Shaping a minibinder against the toxin RelE

One phenylalanine stands out from a helix of the addiction module toxin RelE, from Actinomycetota, surrounded by aliphatic side chains and a rim of charges. This patch is the target of a 65-residue minibinder. All structures and outcomes here are computed rather than measured, and real binding may differ.

Target sequence: MTDKPAKKAVAASGDAASRGPAQFAKVQLTDEAIADLKGIEQRAPAVLTEVFRALKRLDAGTLRPVPLNDYGKTGDLSDCGKIVVETEGHPEYRIVVRDVGNGVEVLEVVTVEERTQDLAYLITGVRLGRITDPIRRSDTQRKIARIRRLRDT

Starting binder: MRRFRRNYKGAIIEYTEDASEVTKYYDDDASEDEIIAYYIAVMMLLLRKNNKETFQFFFSELLSR

Predicted structure:
């Protein structure tokens, strides 16, 4: 008897009938966002705790994204929102989400990155294909790589 | 199928070789931060094992707590 149910992960609880199945799919992670989380685990694991705390609040509806705008450098991000993540001793991070539900609230996490030098928003613009000029896109990708490289030194 | 046991930040995590089944333990009086840390540890392990379906289960479970 090696199973200790009292110490197992707590199962999802509560009556979800009024919320419906879409509420369990409200917050979704892209593969690129998952990769962001893996990178944060290596660089700043304490930030992950705050990121997941923010994602819990977002999913529960007790935290709302702040809308983004159409920016020249990133293209049009007006269908996106940001969440500020503050972790003591670390730079501010941003969770960037996009509403993909078409009338049912579903928030796709596109990017989780530092705010510094608009990094999170530049990455989002590239990921969503909002920088359509190939030259500008390449320049933006090089800028992103440079910022990340300087951070890791 | 083999099962492995690891101690990760004070939690005992048991998992099958292909990460198809993962069980974790934490004390009944664990803080919210400790519980989140345990879920993160499990989720990142599952991603390293390329088990995105089980990752999604734990992700959804953490968010609904």
């Amino acid at each position: 008897m090696t199973d200790k149910p009292a110490k197992k992960a707590v199962a999802a609880s509560g009556d979800a009938a009024s919320r419906g199945p879409a509420q369990f799919a409200k917050v979704q992670l892209t593969d690129e966002a998952i990769a962001d989380l893996k990178g944060i685990e290596q660089r700043a694991p304490a930030v992950l705790t705050e990121v997941f705390r923010a994602l819990k609040r977002l999913d529960a509806g007790t935290l709302r994204p702040v809308p983004l705008n159409d920016y020249g450098k990133t293209g049009d991000l007006s269908d996106c929102g940001k969440i500020v993540v503050e972790t003591e001793g670390h730079p501010e991070y941003r969770i960037v989400v996009r509403d993909v539900g078409n009338g049912v609230e579903v928030l796709e996490v596109v990017t989780v990155e530092e705010r510094t030098q608009d990094l999170a928003y530049l990455i989002t613009g590239v990921r969503l294909g909002r920088i359509t000029d190939p030259i500008r896109r390449s320049d933006t990708q090089r800028k992103i790589a440079r910022i990340r490289r300087l951070r890791d030194t | 199928m083999r099962r492995f046991r690891r101690n990760y930040k004070g939690a005992i995590i048991e998992y099958t070789e292909d990460a198809s089944e993962v069980t974790k333990y934490y004390d009944d009086d664990a803080s919210e931060d400790e519980i989140i840390a345990y879920y993160i540890a499990v989720m990142m392990l599952l991603l390293r094992k390329n088990n995105k379906e089980t990752f999604q289960f734990f992700f959804s479970e953490l968010l609904s707590r």

The phenylalanine is target F52, and the binder surrounds it with I40, M43 and M44 from its first helix and F59 and L62 from its second. At the rim, binder E32 and D33 form salt bridges with target R53, binder R48 with target E41, and binder K52 with target D31. Each variant is compared with the reference, the best design so far, which is initially the starting binder.

L to V at position 62, in the binder's second helix, is predicted to disfavor binding. The leucine rests against target F52 and makes a backbone hydrogen bond to target K56. Valine keeps that bond and leans on K56, but loses F52 as the pose shifts, probably because it is too short to reach the ring.

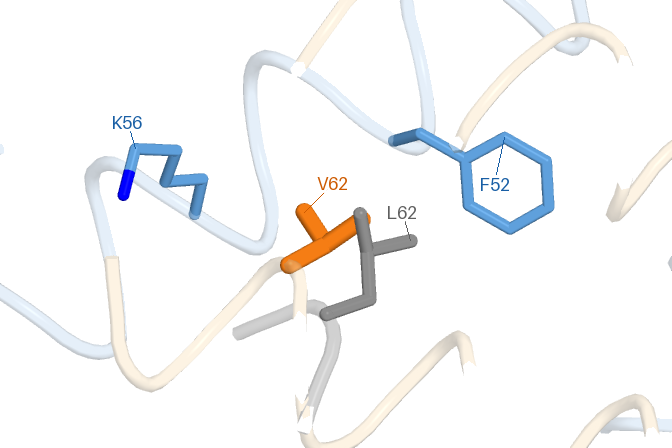
L to V at position 62 beside target F52 and K56, with the old side chain gray, the new one orange and target residues blue. Throughout, dashed lines are the polar contacts of just the one model drawn; the discussion ignores those that don't recur across predictions.

Substituting F to V at position 59 should make binding no different. In the second helix, the phenylalanine touches target V27, L29, F52 and L55, while valine, in a shifted pose, reaches only L29. The contacts do not explain why this costs so little. The reference stays.

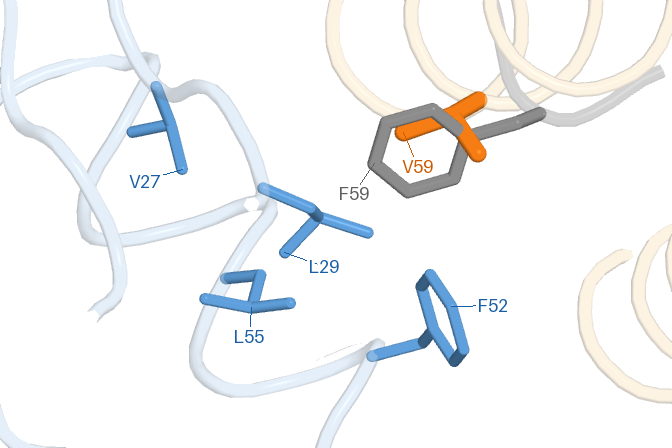
F to V at position 59, with target V27, L29, F52 and L55.

Per the model, binding moves downward after L to F at position 63. Near the end of the second helix, leucine fits among target V27, L55, K56 and D59. Phenylalanine lies against target R53 and K56 instead, the pose shifts, and binder D33 loses its salt bridge to R53. The rigid ring may be too bulky for the leucine's place.

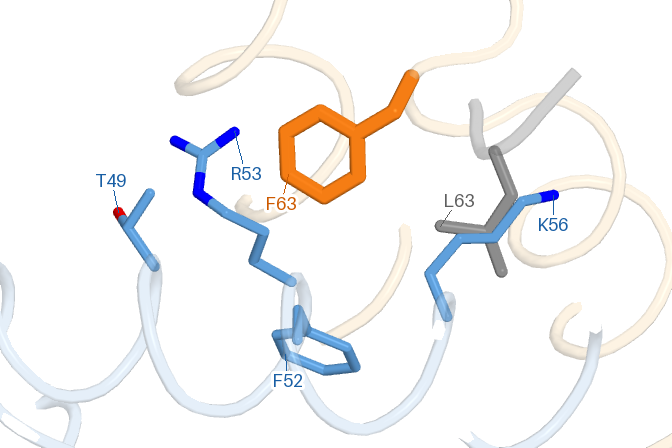
L to F at position 63, with the old binder laid onto the new pose near target T49, F52, R53 and K56.

Together, Y to N at position 8 and F to Y at position 58 favor predicted binding. Neither position, in the binder's first strand and second helix respectively, holds a steady target contact before or after. Binder I36 gains contact with target K56, so the effect may be indirect, and neither substitution can take the credit alone. Both enter the reference.

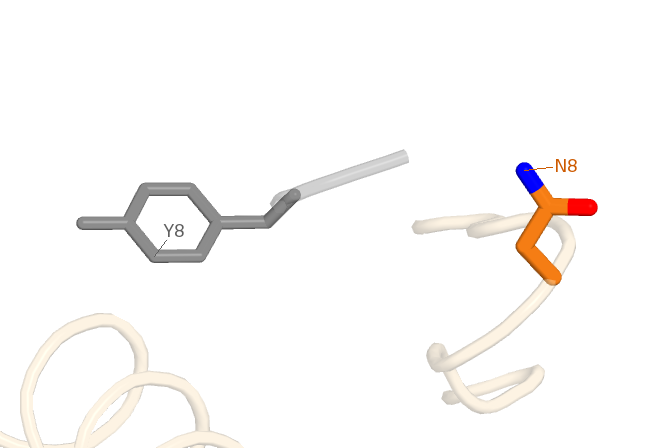
Y to N at position 8, with the old binder laid onto the new pose and no target residue close enough to draw.

Adding K to L at position 24 should make binding tighter. The lysine, in the binder's third strand, has no lasting partner on the target. With leucine the pose shifts, and the backbones of binder L24 and V22 hydrogen-bond to those of target V10 and A12. Binder T23 and Y25 also meet target A11 and A9. Since the new bonds involve backbone atoms, leucine probably helps by encouraging the strand to pair with the target's N-terminal tail. This variant becomes the reference.

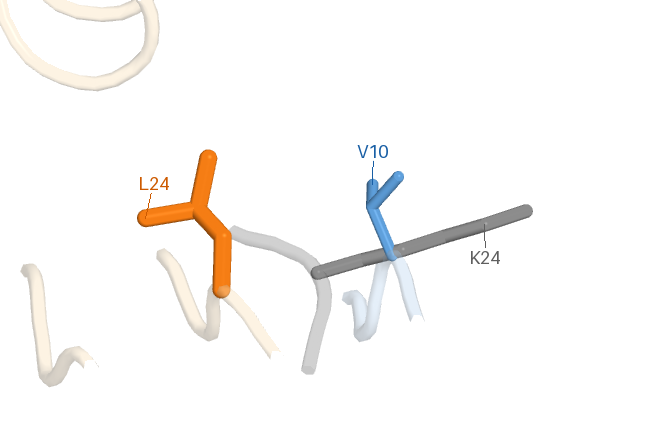
K to L at position 24, with the old binder laid onto the new pose beside target V10.

Modelled binding moves neither up nor down after D to E at position 29. This binder loop residue only grazes target P5, and glutamate keeps the charge without finding a partner. The salt bridge from binder D27 to target K7 disappears at no evident cost. The substitution is not kept.

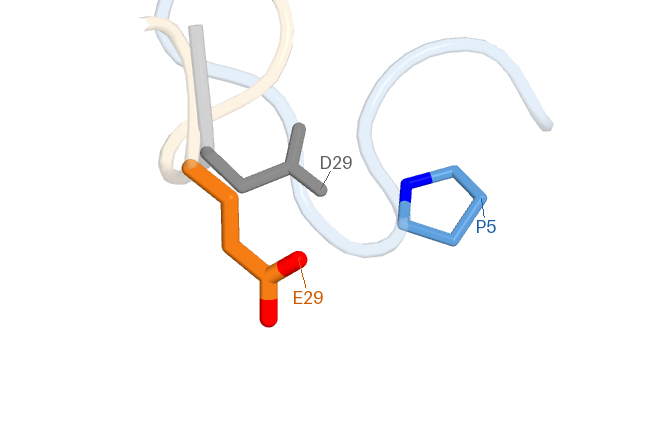
D to E at position 29, near target P5.

F to Y at position 57 with Y to F at position 58, both in the second helix, has a neutral predicted influence on binding. Binder F57 lies across target V10, A11, A12 and A16, whereas tyrosine touches A12 and hydrogen-bonds to the A11 backbone. Position 58 loses its hydrogen bond to the V10 backbone but still covers V10 and A12. The changes may offset each other, or both may matter little. Neither is kept.

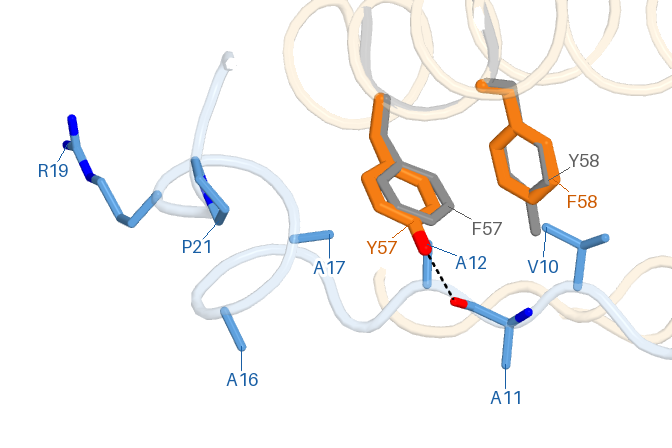
F to Y at position 57 and Y to F at position 58, with target residues including V10, A11, A12 and A16.

Introducing T to V at position 23 and F to R at position 59 should make binding far weaker. Binder position 23 touches target A11 either way. Arginine, however, abandons target V27, L29, F52 and L55 for target F24, K56 and a salt bridge with D59. The pose shifts, and binder E32 and D33 lose their salt bridges. A charge is plausibly unwelcome in that hydrophobic patch, though this pair does not isolate it.

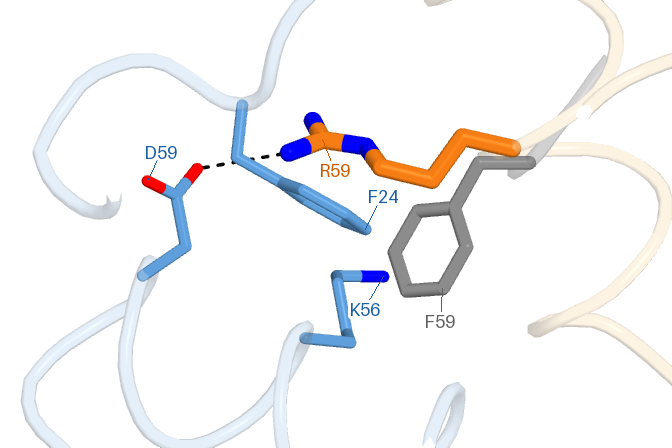
F to R at position 59, with the old binder laid onto the new pose near target F24, K56 and D59.

Computed binding falls after F to V at position 55. This second-helix ring spans target L29 and I34, while valine scarcely reaches I34, and the salt bridges of binder E32 and R48 are lost as well. The spot seems to need a large nonpolar side chain.

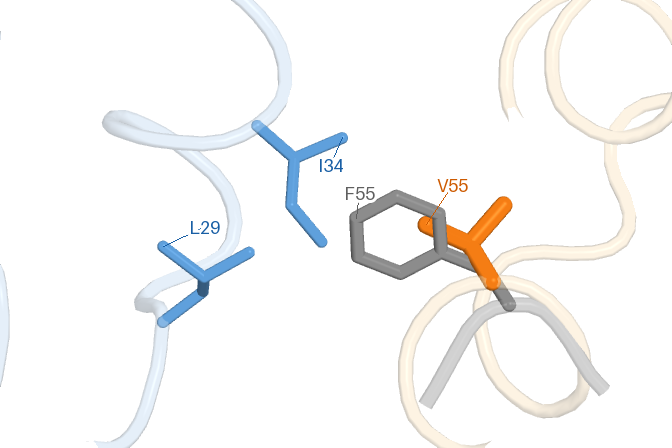
F to V at position 55, with target L29 and I34.

D to S at position 27, in a binder loop, is predicted to be neutral for binding. Aspartate forms a salt bridge with target K7, which serine merely brushes. Exposed charge pairs often add little because water competes for both partners, and that may apply here. The reference is unchanged.

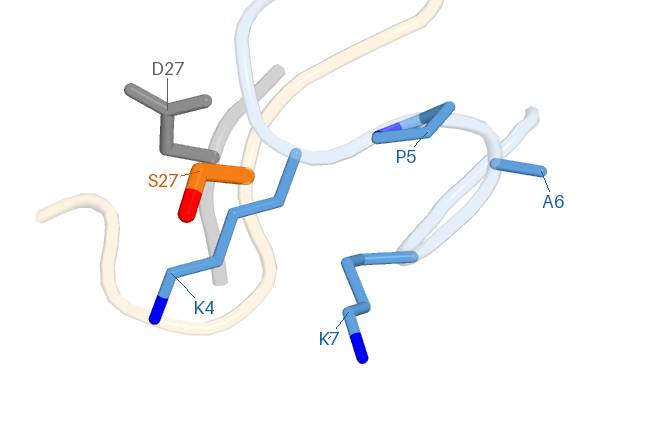
D to S at position 27, with target K4, P5, A6 and K7.

Combining T to V at position 23 with Y to F at position 58 should leave binding about the same. Binder V23 still touches target A11, and binder F58 stays against target V10 and A12 without the hydroxyl's hydrogen bond. Neither is kept, but the tolerance of valine here points to arginine as the likelier cause of the earlier large drop.

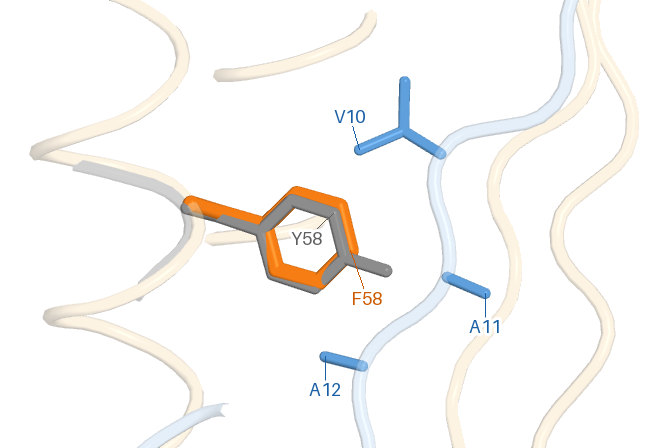
Y to F at position 58, with target V10, A11 and A12.

Per the model, binding holds level after Y to F at position 58 and E to L at position 61. Binder position 58 gives up its hydrogen bond and its contact with target A12, retaining target V10. Position 61, a helical turn away, only skims V10 as either residue, so leucine presumably has little surface to bury. The reference stands.

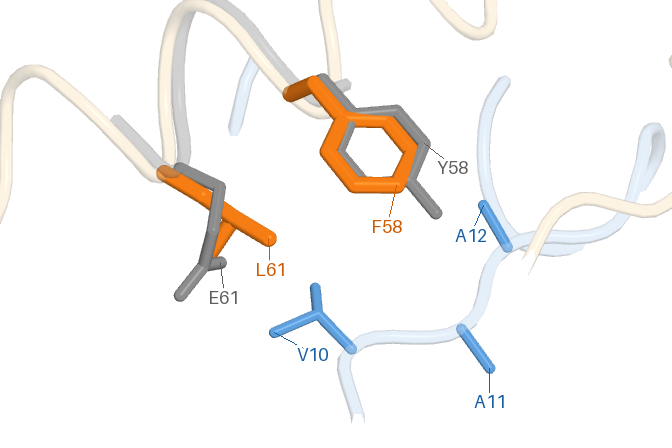
Y to F at position 58 and E to L at position 61, with target V10, A11 and A12.

L to Y at position 24 with D to L at position 28, both facing the target's tail, is expected to disfavor binding. Tyrosine keeps the backbone bond to target V10 and adds packing there, while leucine preserves the loop's contacts with target A6 and K8. Farther off, binder I36 and L62 lose their packing against target K56. The local contacts do not explain the decline, and neither substitution can be singled out.

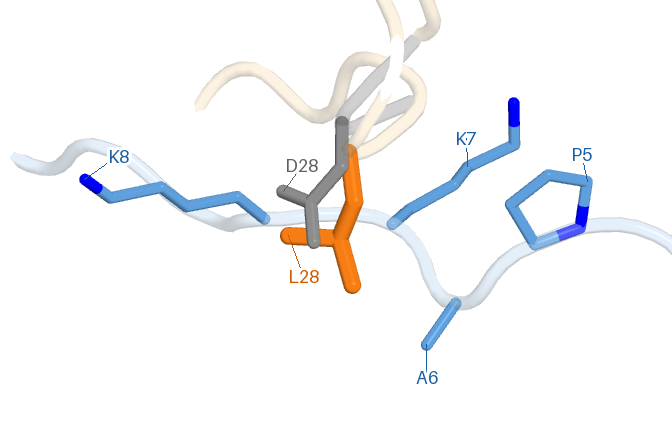
D to L at position 28, with target P5, A6, K7 and K8.

Substituting F to V at position 57 should make no difference to binding. Valine keeps target A12 and trades target V10, A11 and A16 for R19 and P21. The target's tail may be flexible enough to settle around side chains of different sizes. The reference retains phenylalanine.

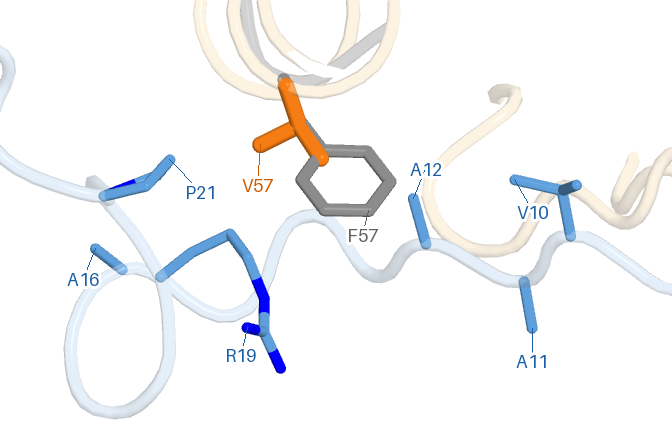
F to V at position 57, with target V10, A11, A12, A16, R19 and P21.

Predicted binding neither rises nor falls after S to L at position 60. This second-helix serine has no stable target contact, and leucine only brushes target Q23 and A25, probably too lightly for its hydrophobicity to count. Serine stays.

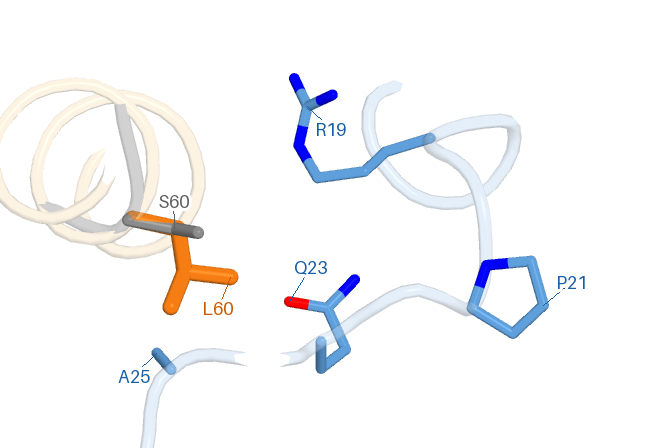
S to L at position 60, with target R19, P21, Q23 and A25.

L to F at position 62, within the binding face of the second helix, favors binding in the model. Phenylalanine keeps the leucine's packing against target F52 and K56 and its backbone hydrogen bond. Binder M44, L47 and N50 gain contacts with target T49, L37 and K38 respectively, while binder D27 and E32 lose salt bridges and D28 loses a backbone bond. Since valine here fares worse than leucine, a larger side chain seems to fill the space beside target F52 better. The substitution joins the reference.

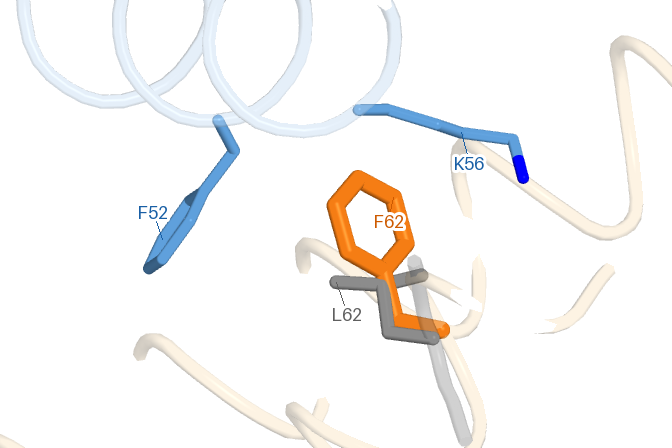
L to F at position 62, with target F52 and K56.

Adding K to R at position 52 and F to D at position 55 should make binding far weaker. In the reference, binder K52 pairs with target D31 and touches I34, and binder F55 covers target L29, I34 and F52. The variant cannot be placed reliably on the target, so its contacts are unknown. Arginine conserves a charge, whereas aspartate brings one to a hydrophobic surface, making it the likelier, though unproven, cause.

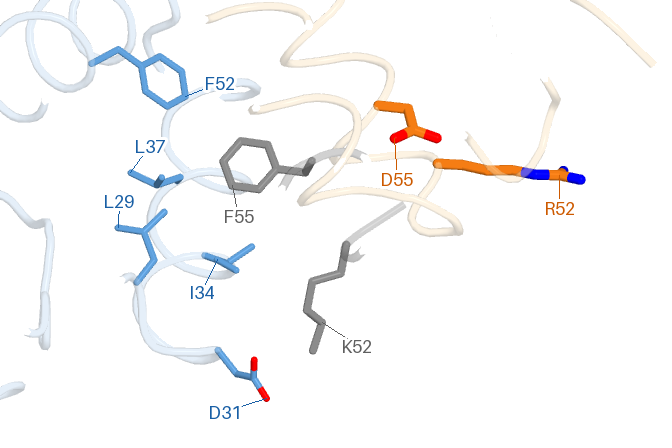
F to D at position 55 and K to R at position 52, with the variant laid onto the earlier design's pose near target L29, D31, I34, L37 and F52.

The best design overall carries Y to N at position 8, K to L at position 24, F to Y at position 58 and L to F at position 62. It ranks far above the start, and its interface is predicted with confidence.

Final binder: MRRFRRNNKGAIIEYTEDASEVTLYYDDDASEDEIIAYYIAVMMLLLRKNNKETFQFYFSEFLSR

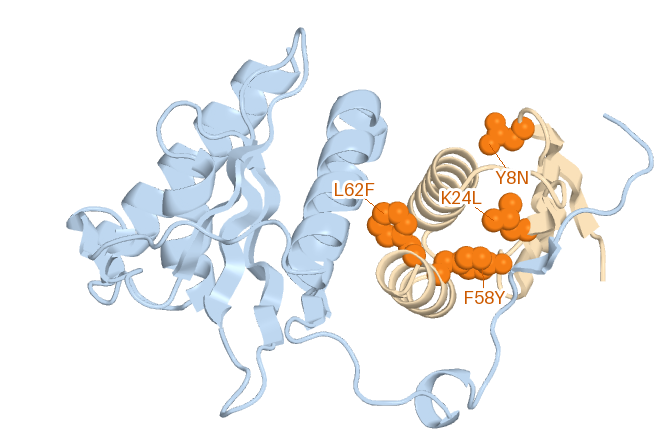
The whole final complex, with the target pale blue, the binder pale orange and side chains that differ from the start as orange spheres.

The predictions favor a binder that covers target F52 and its neighbors with nonpolar side chains: I40, M43, M44 and L47 on one binder helix, and F55, F59, F62 and L63 on the other. Size matters position by position. Phenylalanine is preferred at 55 and 62, leucine beats phenylalanine at 63, and 59 tolerates valine, at least in the starting binder. At the rim, binder R48 and K52 meet the opposite charges of target E41 and D31.

They also favor a binder strand, with leucine at 24, paired along the target's tail. The exact register is less certain, since in the final model binder L24 and Y26 bond to the backbones of target A9 and K7. The substitutions tried at binder positions 27, 29, 57, 60 and 61 make little predicted difference. The changes to avoid are shrinking binder position 55 or 62, enlarging 63, combining tyrosine at 24 with leucine at 28 and, probably most of all, placing a charge at 55 or 59.